Side-chain swaps in an antibody Fv against a FIMAH domain-containing protein

The target was a FIMAH domain-containing protein from Bacillaceae, with the sequence: MQSLVDKFYDKGAIENEEAFNALTIHLTSISHFEDEAARDKVVKHANGFKNLLNHYQSEEWITEEAYDSLMLQANLLIEKWQS

The starting Fv, numbered sequentially along each chain, was: VH: QVQLVQSGAEVKKPGASVKVSCKASGYTFTKHDISWVRQAPGQGLEWMGVINPRDDTDYAQKLQGRVTMTTDTSTSTAYMELRSLRSDDTAVYYCARVKLSDGGVWGQGTTVTVSS VL: DIQMTQSPSSLSASVGDRVTITCRASEDVLSDLSWYQQKPGKAPKLLIYAASNLATGVPSRFSGSGSGTDFTLTISSLQPEDFATYYCQQMFAGETFGQGTKLEIK

Modelled complex:
């Protein structure tokens, strides 16, 4: 997921550095809890990432393509860890 | 231009249910989350839950099992139902469209009074 | 749910004073923290989003700082119109509010 965020920022699909940094911080947090196999924390932080994507779409700080792609990956991550 | 209009005041007895509506206009309803917040008389703001455009919900732990949030996209309307009412559920209930840079848009509030 | 604890619960200050209100989260909320101002009978008004970003139309005397679990709202020179109740809200997991800080101008 971090490589997608990097790619979209480089293309300008994530409009500003604030949005890029915030998304990166969330993904770093998710990765930390994945390494610990902390299921509840992974799901909680992935939902936090989705909340952030919704806000950035509202602000038009990310493109619809970036929103759709990252939202799909976040939902797949949640599905992976919820059982 | 962006507007959230809530249903009118309600008076209920303990044990009843209430369903508050929140009709949106002036924006693309399916692009934004709707948050529900209540405020008891003289008290602070209490987050109740949020429903996203795909009808995924996240409820406050205190209300889990008593609250249901839904939407009807054909009428651009969000609903919040609170069951098994108690006197401490007396509050003003707000819907809000969440948006970072301007604080979003808040409904006018719906007063729910629970008394015997 | 993430608990948000504000300090102080109320305070009195004079016009021109520097006022500091703090907010502590029960767990790490990264920088996903907003500050609101509410006057009696009105819906809350956003002041700060993402811990430190000033919302549109908010005077520059308001500022926010912090990350993780500890956050601060500062009013650098208190004005008469700043008499209100202030709330923090985490936006990380759920959207829970602090209990509020009532600011009275003396």
């Amino acid at each position: 997921m971090q490589s997608l965020v990097d790619k979209f920022y480089d293309k300008g699909a994530i409009e500003n550095e604030e949005a890029f940094n915030a998304l990166t911080i969330h993904l770093t947090s998710i990765s930390h809890f994945e390494d610990e196999a902390a299921r509840d924390k992974v799901v909680k932080h992935a939902n936090g990432f989705k909340n952030l994507l919704n806000h950035y779409q509202s602000e038009e700080w990310i493109t619809e393509e970036a929103y759709d792609s990252l939202m799909l990956q976040a939902n797949l991550l949640i599905e992976k860890w919820q059982s | 231009q962006v507007q959230l209009v809530q249903s009118g005041a309600e008076v209920k007895k303990p044990g009843a249910s209430v369903k508050v509506s929140c009709k949106a206009s002036g924006y693309t309803f399916t692009k934004h989350d709707i948050s529900w917040v209540r405020q008891a008389p003289g008290q602070g703001l209490e987050w109740m839950g949020v429903i996203n455009p795909r009808d995924d919900t996240d409820y406050a732990q205190k209300l889990q099992g008593r609250v249901t949030m839904t939407t009807d996209t054909s009428t651009s309307t969000a609903y919040m139902e609170l069951r098994s009412l108690r006197s401490d559920d007396t509050a003003v209930y707000y819907c809000a469209r969440v948006k970072l840079s301007d604080g979003g848009v808040w409904g006018q509030g719906t007063t729910v009074t629970v008394s015997s | 749910d993430i608990q948000m604890t504000q300090s102080p619960s109320s305070l009195s200050a004079s016009v021109g004073d520097r006022v500091t209100i703090t907010c502590r989260a029960s767990e790490d909320v990264l920088s996903d923290l907003s500050w609101y101002q509410q006057k009696p009978g009105k819906a809350p008004k956003l002041l700060i989003y993402a811990a430190s970003n000033l919302a549109t139309g908010v005077p520059s005397r308001f500022s926010g700082s912090g990350s993780g679990t500890d956050f601060t709202l500062t009013i650098s020179s208190l004005q008469p119109e700043d008499f209100a109740t202030y709330y923090c809200q985490q936006m990380f997991a759920g959207e829970t509010f602090g209990q509020g800080t009532k600011l009275e101008i003396k």

All structures and changes in binding were computed from modelled interfaces, and none was measured.

VH V98Q, in CDR-H3, was predicted to be binding-neutral. Valine had packed against target H55, whereas glutamine only grazed H55 and S58. That packing apparently contributed little, and the starting design remained the parent.

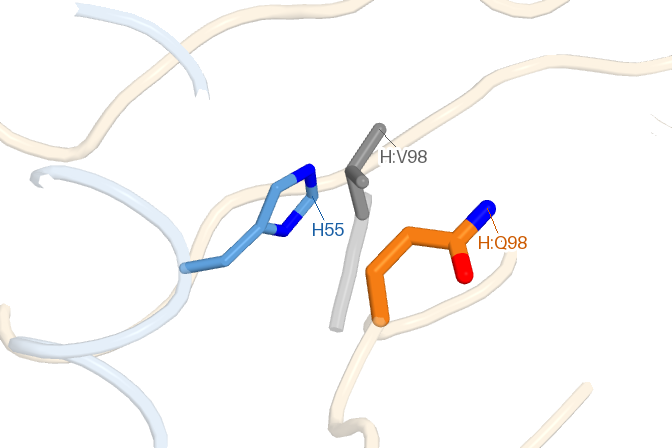
VH V98Q beside target H55, with the old side chain in gray, the new one in orange and target residues in blue. The close-ups each come from a single predicted structure, whose polar contacts are dashed; only those that persist from model to model count as bonds in the text.

The VL D32E variant kept its predicted affinity. This CDR-L1 aspartate had hydrogen-bonded to target H26, while the longer glutamate lay against L52 and bonded to Y56. One arrangement seemed to compensate for the other, and the swap was not retained.

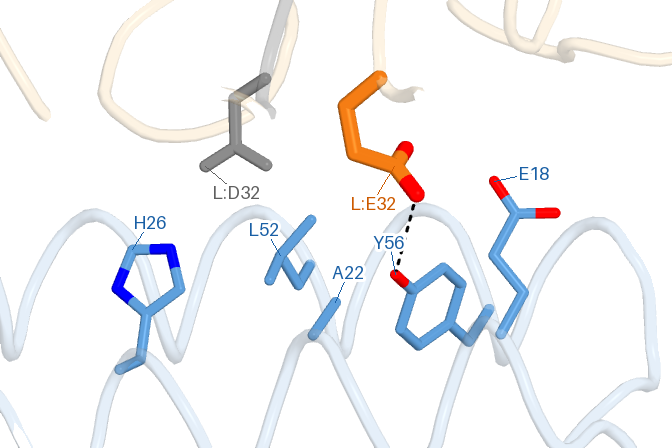
VL D32E with target E18, A22, H26, L52 and Y56.

For VH D33L, in CDR-H1, the computed consequence was a gain in binding. Aspartate had scarcely reached target N54. Leucine packed against N54, H55 and S58 and formed a backbone hydrogen bond to S58, while VL M91 gained one to target N51. A nonpolar side chain probably covered this surface without the cost of shielding a charge from water. This variant became the parent.

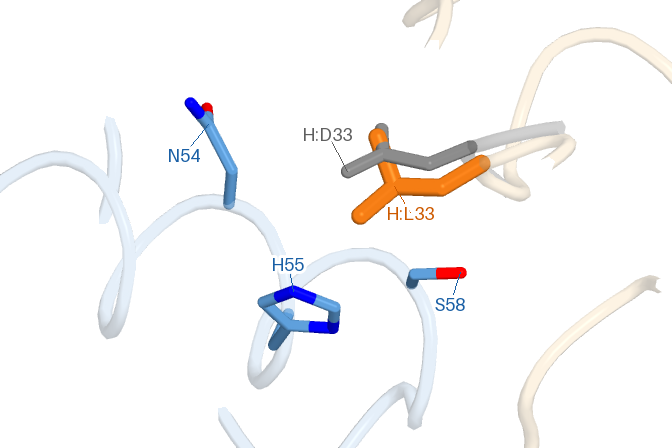
VH D33L with target N54, H55 and S58, the old binder overlaid on the new pose.

VH L100I was neutral for modelled binding. Both isomers rested against target E59 and made a backbone hydrogen bond to it, so moving the branch point seemed to matter little in this part of CDR-H3. Leucine stayed.

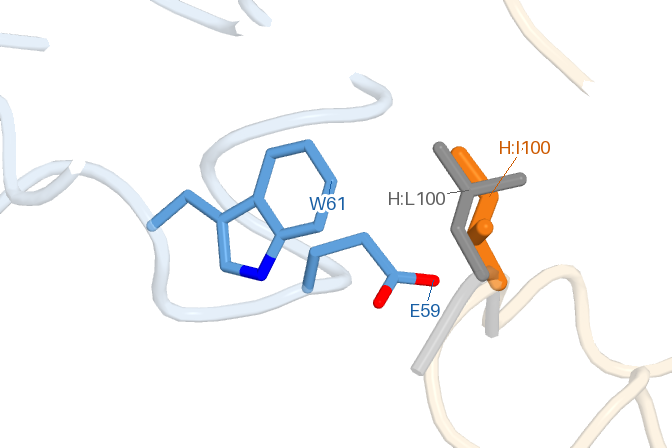
VH L100I with target E59 and W61.

The VL F92L variant gained greatly in predicted affinity. In CDR-L3, phenylalanine had touched target H26, K44, H45 and G48. Leucine kept the packing on H45 and formed a main-chain hydrogen bond with G48. Salt bridges appeared between VL E27 and target K41 and between VH D56 and target K50, although VL E95 lost its bond to target H55. The smaller hydrophobe may have let the loop settle closer to the helix. It was carried forward in the new parent.

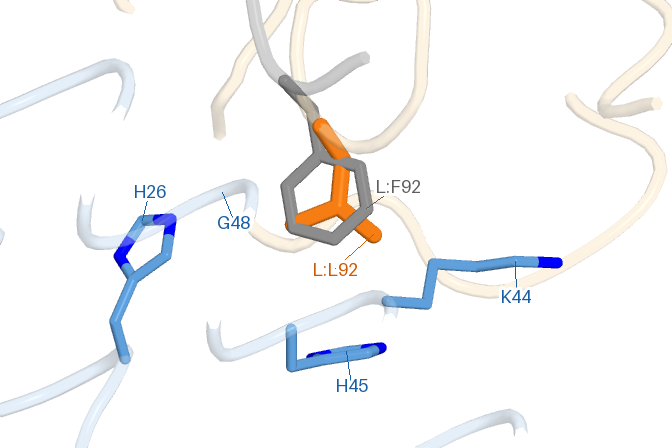
VL F92L with target H26, K44, H45 and G48.

VL D32T brought a large computed loss of binding. Threonine gave up the hydrogen bond to target H26 and met E18 instead, through packing and a backbone bond. The pose shifted, breaking the salt bridge from VH R54 to target D68. Since glutamate had been tolerated earlier without the H26 bond, the position may need a carboxylate more than that particular partner.

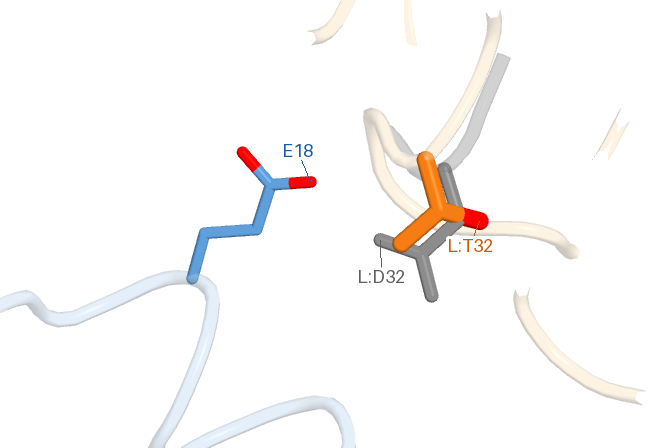
VL D32T with target E18, the old binder overlaid on the new pose.

VL L92S was likewise predicted to be a large loss for binding. Leucine had engaged target H45 and G48, but with serine the complex could not be placed reliably, leaving no contacts to interpret. A small polar group was presumably a poor substitute for the hydrophobic packing.

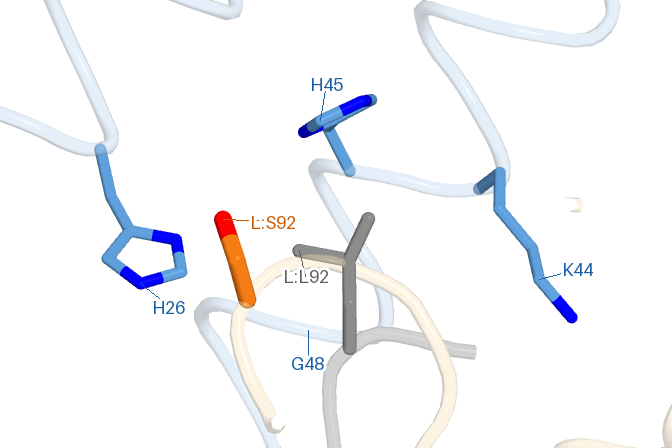
VL L92S with target H26, K44, H45 and G48.

The VH S101H variant lost much of its modelled affinity. In CDR-H3, serine had bonded to target E59 through both side chain and backbone. Histidine still hydrogen-bonded to E59 and added packing on W61, but the backbone bond disappeared, as did that between VL L92 and target G48. The ring may have been too bulky to preserve the fit.

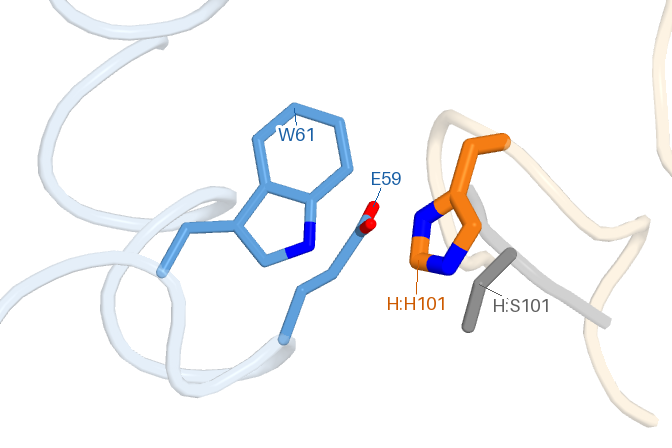
VH S101H with target E59 and W61.

For VL L30M, the expected effect on complex formation was a large loss. This CDR-L1 leucine had packed against target I25, H26, S29 and H45, and methionine retained all but S29. The branched, less flexible leucine may have fitted better, but the contacts did not explain so steep a decline.

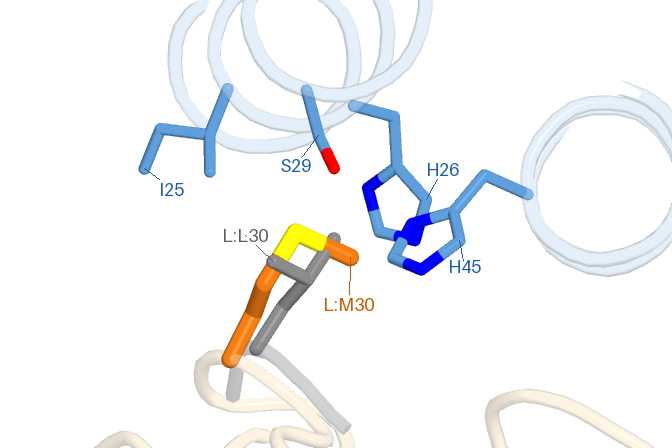
VL L30M with target I25, H26, S29 and H45.

VH R54S, in CDR-H2, was a large loss for predicted binding. Arginine had lain against target Y67 and formed a salt bridge with D68, whereas serine held no stable contact. Both length and positive charge were removed, and either could have mattered.

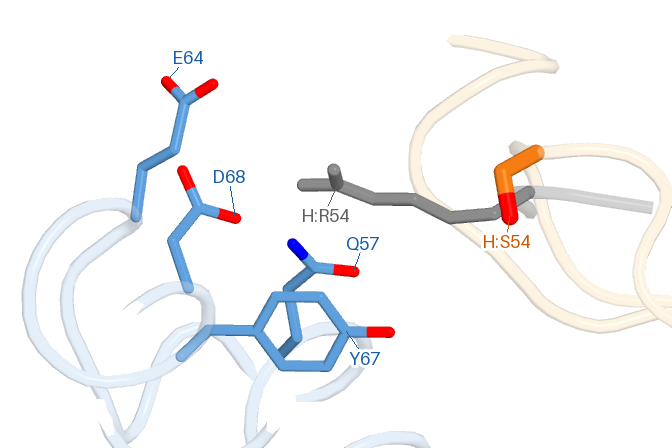
VH R54S with target Q57, E64, Y67 and D68.

The VL E27L variant fell sharply in computed affinity. The CDR-L1 glutamate had paired with target K41 and K44, and leucine found no lasting partner. The binder also moved, taking VL L30 off target H26 and VH L100 off H55. The charge pairing therefore appeared to help anchor the whole pose.

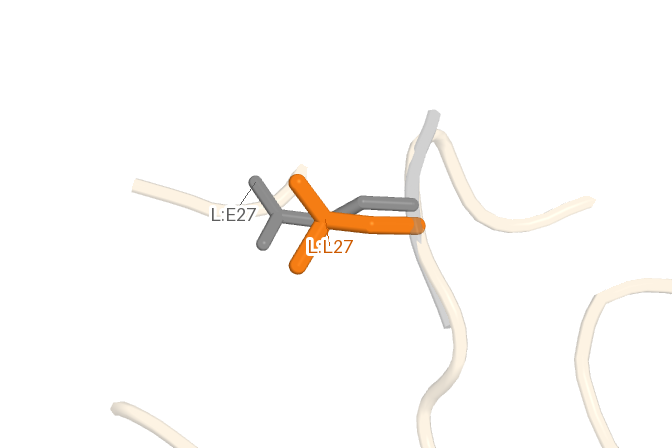
VL E27L, the old binder overlaid on the new pose, with no target residue near enough to draw.

VL L92G greatly weakened predicted complex formation. Glycine only brushed target K44 and G48, losing the H45 packing and the main-chain bond, and VL E27 parted from target K41. New hydrogen bonds from VL E95 to target N51 and H55 did not compensate. Together with phenylalanine and serine, this suggested a preference for a medium-sized hydrophobe. None of the swaps since VL F92L had displaced the parent.

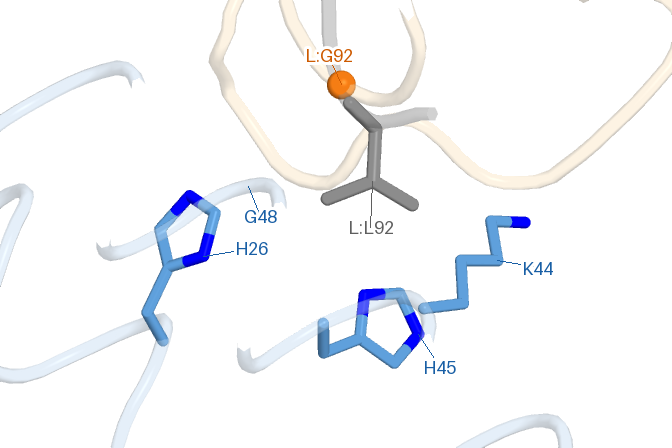
VL L92G with target H26, K44, H45 and G48.

VL A93D, in CDR-L3, was a predicted gain for binding. Aspartate preserved alanine's packing on target K44 and added a hydrogen bond to N47, while neighbouring VL L92 gained packing on target G48. A short acid plausibly suited this spot between an amide and a lysine, although no salt bridge was seen. This variant became the parent.

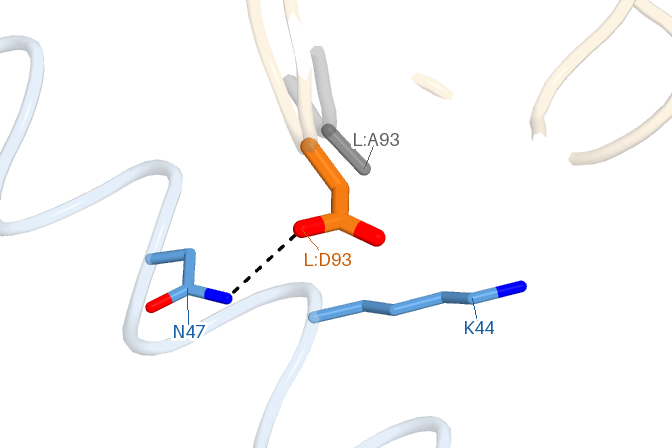
VL A93D with target K44 and N47.

The VH P53K variant held its modelled affinity. Proline in CDR-H2 had made no persistent contact, whereas lysine packed on target Q57 and formed a salt bridge with E64. However, VH K31 and H32 lost contacts with target S58, and VL Y49 left target W61. These changes may have cancelled, and proline was kept.

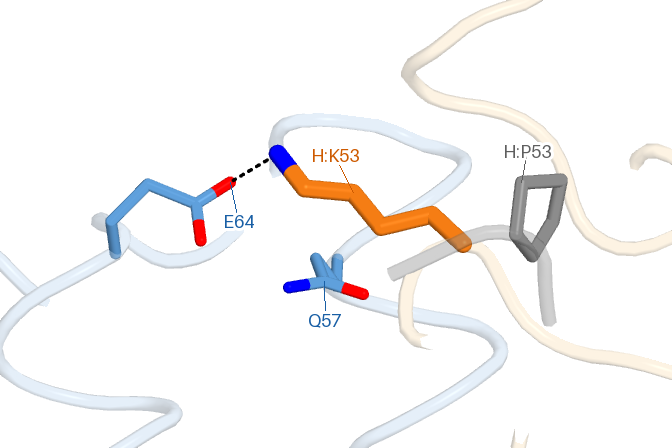
VH P53K with target Q57 and E64, the old binder overlaid on the new pose.

For VH D55G, the computed result was a loss of binding. Aspartate had only skimmed target M71 and N75, and glycine made no consistent contact. Such marginal contacts did not readily explain the loss, though glycine may have loosened CDR-H2. The parent was unchanged.

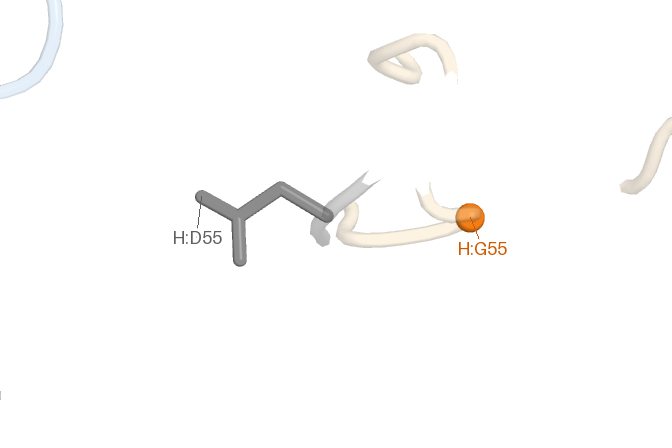
VH D55G, the old binder overlaid on the new pose, with no target residue near enough to draw.

VH K31Q, in CDR-H1, was expected to be binding-neutral. Lysine and glutamine made the same backbone hydrogen bond to target S58, which suggested that the side chain mattered little. The swap was not adopted.

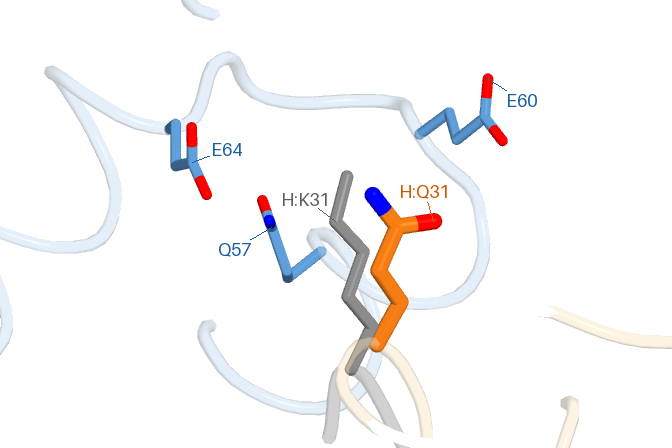
VH K31Q with target Q57, E60 and E64.

The best design combined VH D33L, VL F92L and VL A93D, and was predicted to bind far better than the starting Fv, with a confidently modelled interface. Its sequence was: VH: QVQLVQSGAEVKKPGASVKVSCKASGYTFTKHLISWVRQAPGQGLEWMGVINPRDDTDYAQKLQGRVTMTTDTSTSTAYMELRSLRSDDTAVYYCARVKLSDGGVWGQGTTVTVSS VL: DIQMTQSPSSLSASVGDRVTITCRASEDVLSDLSWYQQKPGKAPKLLIYAASNLATGVPSRFSGSGSGTDFTLTISSLQPEDFATYYCQQMLDGETFGQGTKLEIK

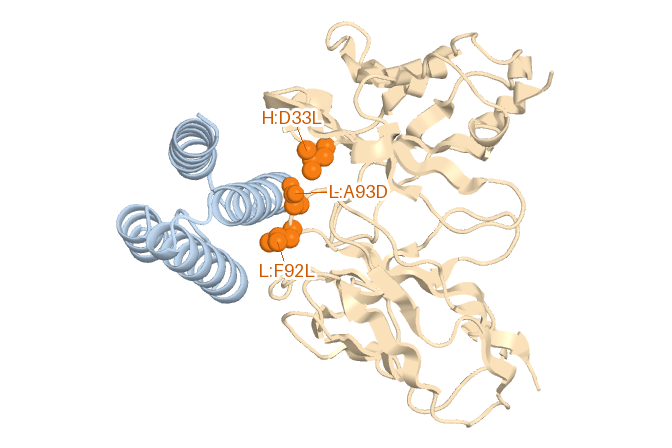
The final complex, with the target in pale blue, the binder in pale orange and side chains differing from the start as orange spheres.

Overall, the predictions favored leucine at VL 92 against target H45 and G48, at VL 30 against H26, S29 and H45, and at VH 33 against N54. They favored acids at VL 27 for target K41 and K44, at VL 93 for N47, and at VL 32, where either aspartate or glutamate served. Arginine at VH 54 suited target Y67 and D68, and the small hydroxyl side chain of VH S101 suited target E59. VH 31, 53, 98 and 100 tolerated the swaps tried.

The predictions argued against removing the charges at VL 27, VL 32 and VH 54, placing an aromatic or very small residue at VL 92, or enlarging VH 101. Methionine at VL 30 and glycine at VH 55 were also disfavored. New contacts tended to help only when the main anchoring interactions survived alongside them.